The target was a large polyvalent protein associated domain-containing protein from Eubacteriales: MSDIEEILAALTPKWFDRATVYTGSEGEFRYRFRREKETVSAAVYTRLCYEKAEDVEEREFPRDEQGVESLRQWVAERYQSFLSSNKG

The starting binder was a nanobody, numbered here sequentially along its chain: QVQLQESGGGLVQAGGSLRLSCAASGTISSNSMMGWYRQAPGKERELVAGINRARTEAYADSVKGRFTISRDNAKNTVYLQMNSLKPEDTAVYYCAVIPFSDDPDEDDEDYWGQGTQVTVSS

The two are predicted to dock like this:
């Protein structure tokens, strides 16, 4: 099972140039990115697939180095919120 | 120094399924994606699907929901399950190992397989 730090380290502008849709998970924490022309939309959720989940949080970021750094920070914050909620 | 062995291509009817495999020998950098590109006659080679060591999956819009990529890190092998195949999926599919990091200290060399033909008849 992958560490959240390993997941975040792979999120680079060059990575987002490779494809259009990106998906994965760390345990029950799930994430989806969609590359647009000048931005990347990031979504996090915990249940079902992206299309059916009711707890989706989404945010859009520029595709440049600074925007992708903000995306990484945002996902890290959401993961910490997920962990806090699941402690009980 | 990385060699890729592809398998699983062939001829199938529209709506059918195929499963591609690609095994890598040698050492693969942690900053690389493994996956498939495809090229149809008269078209440019395009990414189909990729997966990194953290198992984040990447897809072209045209195949999302129909194709699934997976990775066995212990075997350095990736698999592409292709469902609901359409005639427009007809192409030569190339396994690839491609860098995704801009780190100047990392090896940025691409590696490609020989390609395997996938033909989807109507």
């Amino acid at each position: 099972m992958s560490d959240i730090e390993e997941i975040l380290a792979a999120l680079t502008p060059k990575w987002f140039d490779r494809a259009t849709v990106y998906t994965g998970s760390e345990g029950e924490f799930r994430y989806r990115f969609r590359r647009e022309k000048e931005t990347v939309s990031a979504a996090v959720y915990t249940r079902l697939c992206y299309e059916k989940a009711e707890d989706v949080e989404e945010r859009e970021f520029p595709r440049d180095e600074q925007g992708v750094e903000s995306l990484r920070q945002w996902v890290a914050e959401r993961y910490q919120s997920f962990l806090s909620s699941n402690k009980g | 120094q990385v060699q890729l062995q592809e398998s699983g291509g062939g001829l199938v009817q529209a709506g059918g399924s195929l499963r591609l495999s690609c095994a890598a020998s040698g050492t693969i950098s942690s900053n690389s994606m493994m996956g498939w590109y495809r090229q149809a006659p008269g078209k440019e080679r395009e990414l189909v699907a990729g997966i990194n060591r953290a198992r984040t999956e990447a897809y072209a819009d045209s195949v999302k929901g129909r194709f699934t990529i997976s990775r066995d890190n212990a075997k350095n092998t990736v698999y592409l399950q292709m469902n609901s195949l359409k005639p427009e999926d007809t192409a030569v599919y190339y396994c690839a190992v491609i860098p995704f990091s801009d780190d100047p200290d990392e090896d940025d060399e691409d590696y490609w397989g020989q390609g395997t033909q996938v033909t989807v008849s109507s």

The site spanned a helical stretch of the target, from E6 to R18, and strands carrying T20 to T23, Y31 and R34. The binder's CDR2 paired backbone to backbone with the strand edge, its M33, N52, T56, A58 and F100 gathered around target W15, and its CDR3 reached target K14 and R18. All structures and outcomes here were predicted by computer, not measured in a lab.

The first trial, A54L+Y59F, had a strongly detrimental effect on predicted binding. Binder A54 had nestled against target E6 and I7, while Y59 made backbone hydrogen bonds with target T20 and V21. The variant had no reliable docked position, so the added bulk and the missing hydroxyl could not be judged separately.

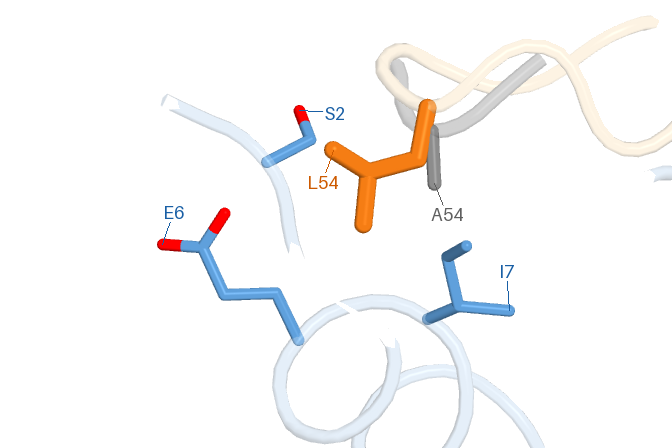
A54L near target S2, E6 and I7, with the old side chain gray, the new one orange and target residues blue. Here and below, any dashes link polar atoms that lie close in one sampled model; the text follows the consensus of the predictions, so the two can differ.

The A54L+I98Y variant was predicted to bind far less strongly than the starting design. Leucine added contact with target D3, and tyrosine rested on target R18, but binder M33, N52 and T56 all came off W15. The larger side chains may have propped the binder away from that tryptophan.

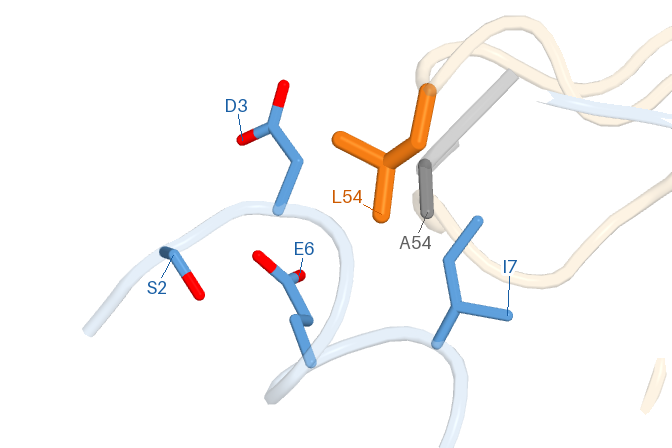
A54L with target S2, D3, E6 and I7.

N31R+I98V shifted predicted binding sharply for the better and became the working design. In CDR1, asparagine had made no lasting contact, whereas the longer arginine hydrogen-bonded to the backbone of target A9. Valine settled against target R18, which isoleucine had only grazed. Binder K64 lost a salt bridge to target E51 but also escaped the like charge of R32. Either mutation could have driven the gain.

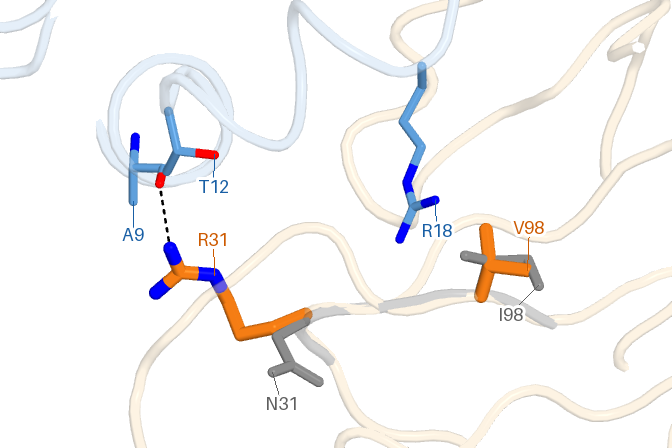
N31R and I98V with target A9, T12 and R18.

The modelled effect of R53N+V98G was very unfavorable. Binder R53 had only brushed target E6, but glycine gave up valine's packing on R18. Binder R31 also let go of target A9, and F100 of A10 and T12, perhaps because glycine loosened the base of CDR3.

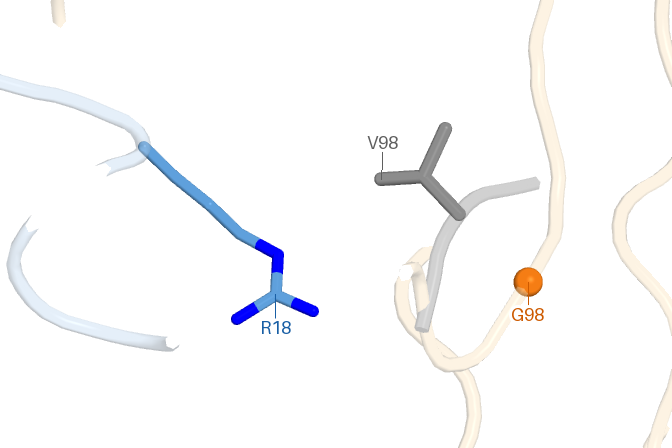
V98G beside target R18.

With R31A+Y59V, expected binding was much weaker than in the working design. Alanine could not reach the backbone of target A9, and valine lost the pairing with T20 and V21. Nearby, binder D61 lost its salt bridge to target R34, and A58 left W15. Even backbone bonds seemed to depend on the side chains around them.

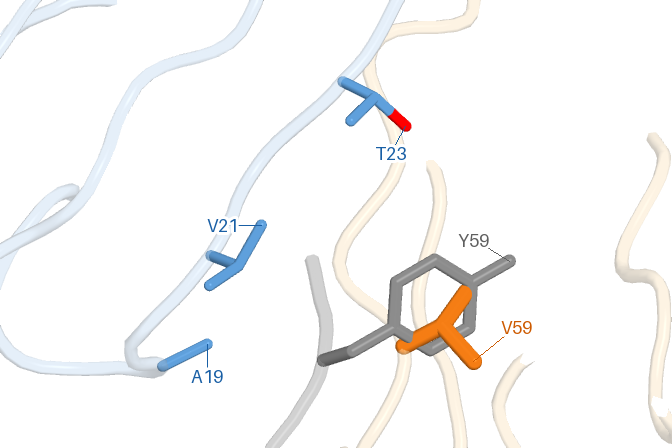
Y59V with target A19, V21 and T23.

A54N+P99Y moved predicted binding steeply downward. Asparagine touched target I7 but no longer E6, while tyrosine kept proline's backbone bond to R18. Binder R31 lost its bond to target A9, and D102 exchanged a salt bridge with target K14 for an unfavorable approach to E65.

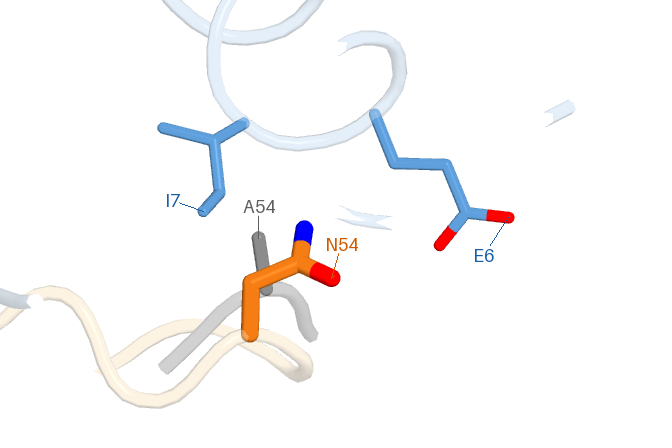
A54N with target E6 and I7.

The effect of P99I+D110E on computed binding was favorable, and both mutations joined the working design. Isoleucine gave up the backbone bond to target R18, but glutamate, one carbon longer than aspartate, formed a new salt bridge with that arginine. Binder Y37 also bonded to R18, and F100 moved from target A10 and T12 onto K14 and R18, although D102 lost its salt bridge. Removing proline may have let CDR3 resettle around these positive residues.

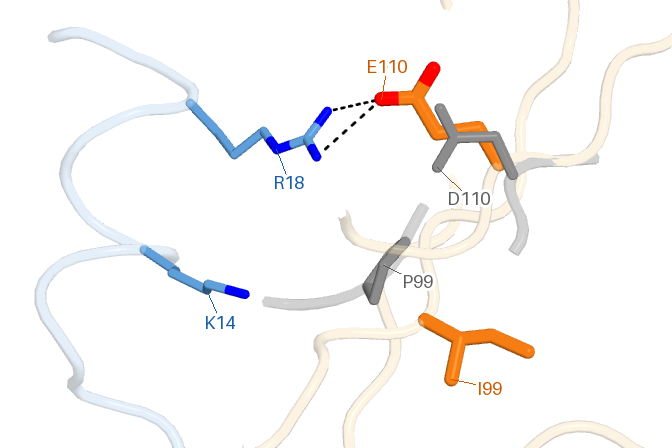
P99I and D110E with target K14 and R18.

A54K+T56Y was predicted to bind far more weakly, with no dependable placement on the target. Binder T56 had packed on target W15 and Y31 and hydrogen-bonded to the latter. A ring there, with a long lysine against the helix, may have overcrowded CDR2.

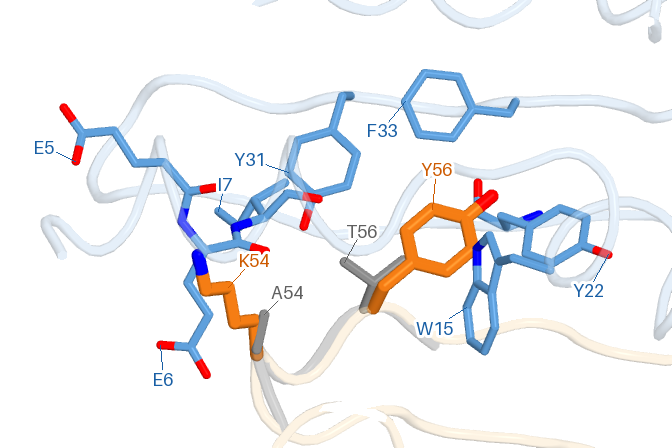
T56Y and A54K laid onto the earlier design's pose, with target E6, I7, W15, Y22 and Y31.

A54H+Y59T shifted modelled binding unfavorably. Histidine kept alanine's contacts with target E6 and I7, but threonine, like valine before it, lost the strand pairing and merely skimmed V21. Binder A58 again left W15 and D61 slipped off T20, which pointed toward position 59 without clearing the histidine.

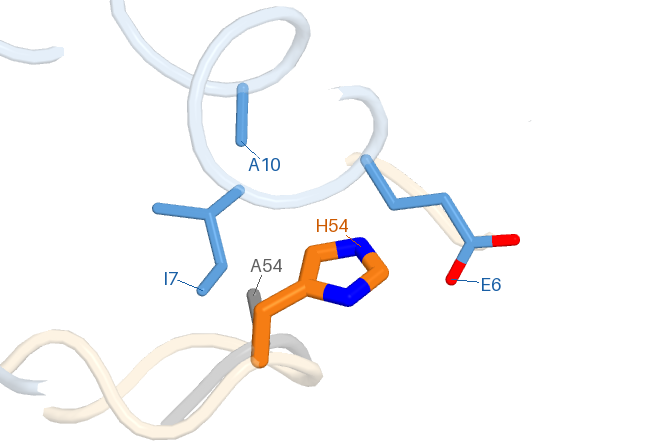
A54H with target E6, I7 and A10.

A58M+P104E was highly detrimental to predicted binding. Methionine kept contact with target W15 and Y22 and added A19, but neighboring Y59 lost its backbone bond to T20. Glutamate put a negative charge near target E65, and binder F100 and D108 stopped packing on K14. Crowding and repulsion were both plausible causes.

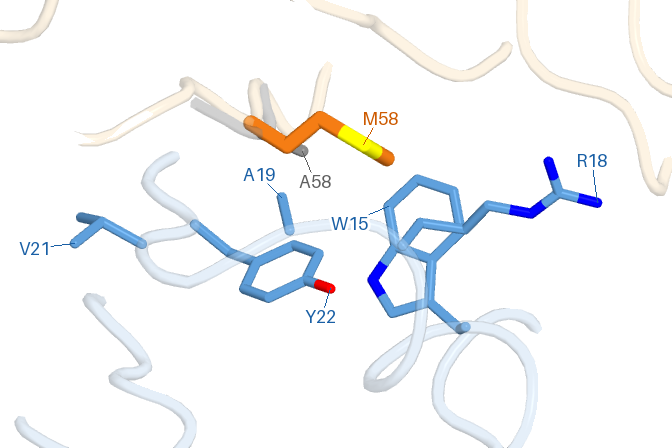
A58M with target W15, R18, A19, V21 and Y22.

The M33Q+T56N variant was expected to bind much less well, and its position on the target was uncertain. Both original side chains had leaned on target W15. Polar amides were probably poorer partners for its broad aromatic face.

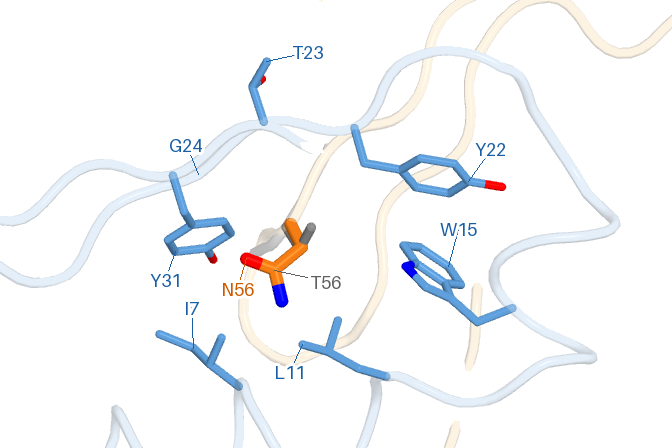
T56N laid onto the earlier design's pose, with target I7, W15, Y22 and Y31.

T56G+D108E also cut predicted binding heavily and yielded no trustworthy complex. Glycine removed the side chain that met target W15 and Y31. Binder D108 had formed salt bridges with target K14 and R18, and glutamate preserved its charge but changed its reach.

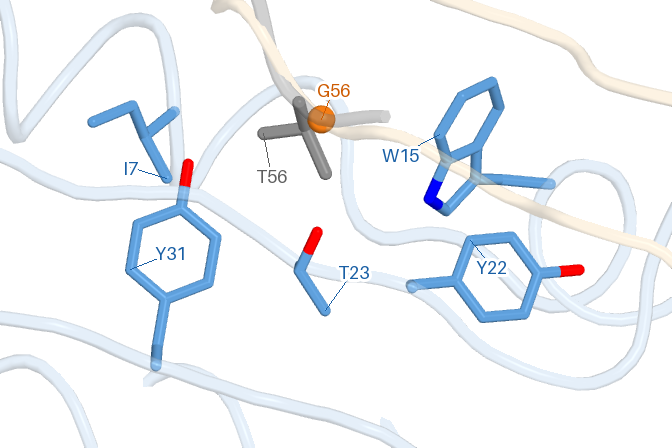
T56G laid onto the earlier design's pose, with target W15, Y22 and Y31.

The computed effect of T56Y+D108T was severely unfavorable, again without a settled binding position. Tyrosine brought bulk to threonine's place beside target W15 and Y31, while D108T removed a negative charge facing K14 and R18. Either might have been enough.

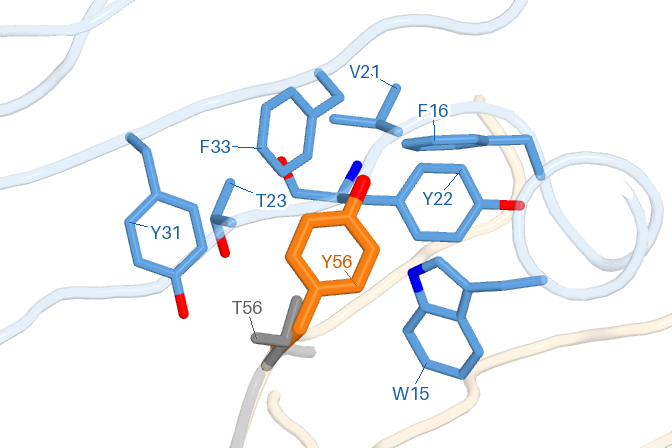
T56Y laid onto the earlier design's pose, with target W15, Y22, Y31 and F33.

N52I+A58I was predicted to bind far less strongly, and the binder docked differently. Both original residues had touched target W15. The isoleucines instead met target I7, with I52 also on A10, suggesting that these larger, branched groups did not fit the original arrangement.

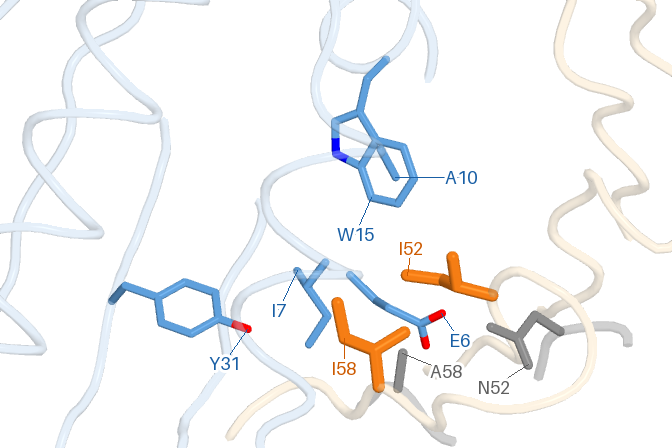
A58I and N52I, with the old binder laid onto the new pose near target I7, A10, W15 and Y31.

T56V+S101D lowered expected binding. Valine, nearly threonine's shape, kept the packing on target W15 and Y31 and added I7, but had no hydroxyl to bond with Y31. Aspartate gained a backbone hydrogen bond to target K14. Shape seemed enough to preserve the docking, while the missing hydroxyl may have explained the loss.

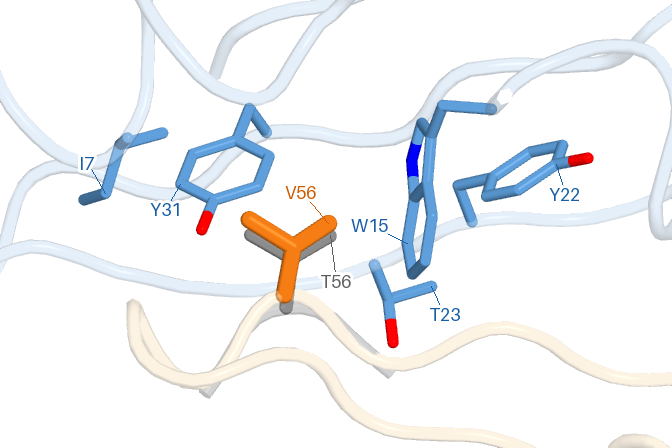
T56V with target I7, W15, Y22 and Y31.

A54Y+A58I did great harm to predicted binding and left the docking unresolved. The alanines had sat against target E6 and I7 and against W15 and Y22, respectively, where there was probably little spare room.

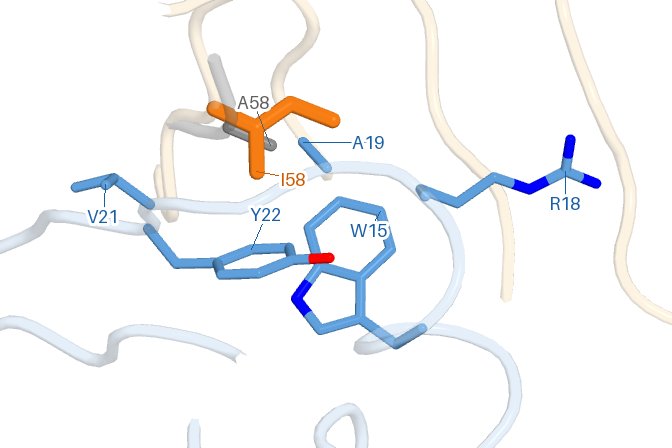
A58I with target W15, R18, A19, V21 and Y22.

In the model, Y59R+F100Y bound much more weakly than the working design. Arginine kept the backbone bond to target V21 and reached T23, but lost T20. Tyrosine stayed on target W15 and R18 but left K14, and binder D108 no longer packed there either. Both the strand pairing and CDR3's grip appeared to loosen.

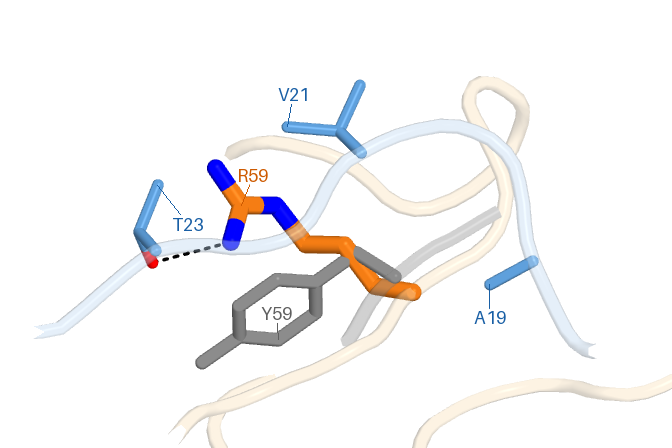
Y59R with target A19, V21 and T23.

P104I+D108G shifted predicted binding strongly for the worse. Isoleucine, like proline, hardly met the target, but glycine abandoned the salt bridges to target K14 and R18. Binder F100 and D103 also lost hold of K14, suggesting that the aspartate helped organize the loop.

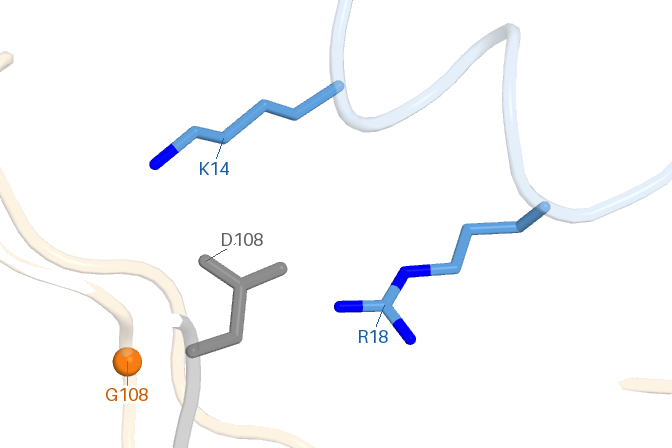
D108G with target K14 and R18.

The best design carried N31R+I98V+P99I+D110E and was predicted to bind far better than the start, with a confidently modelled interface: QVQLQESGGGLVQAGGSLRLSCAASGTISSRSMMGWYRQAPGKERELVAGINRARTEAYADSVKGRFTISRDNAKNTVYLQMNSLKPEDTAVYYCAVVIFSDDPDEDDEEYWGQGTQVTVSS

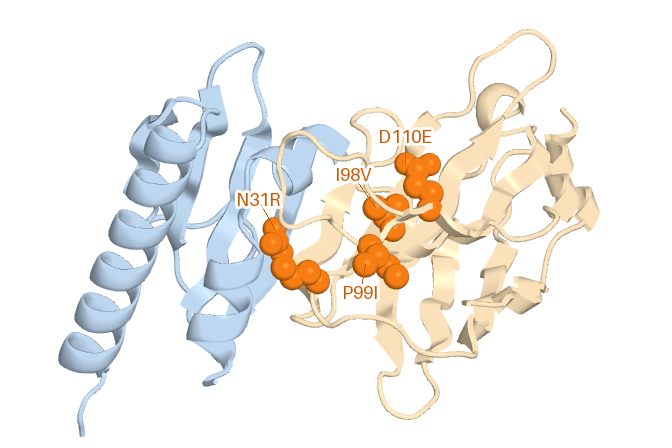
The final complex, target pale blue and binder pale orange, with side chains that differ from the start as orange spheres.

Because mutations came in pairs, lessons about single positions remained inferences. The predictions favored a close fit around target W15, supplied by binder M33, N52, T56, A58 and F100. They favored alanine at 54 and 58, and threonine at 56, which combined compact packing with a hydrogen bond to target Y31. Along the target's strand edge, they favored backbone pairing through binder E57 and Y59, with tyrosine retained and D61 facing target R34.

At target K14 and R18, the predictions favored acidic partners, binder D108 and E110, alongside packing from V98 and F100 and a hydrogen bond from Y37. Arginine at binder 31 and isoleucine at 99 came with predicted gains, though neither held a steady contact in the final complex. The changes to avoid, by these predictions, were extra bulk at binder 52, 54, 56 or 58, replacement of Y59, glycine in place of a contacting side chain, and negative charge near target E65.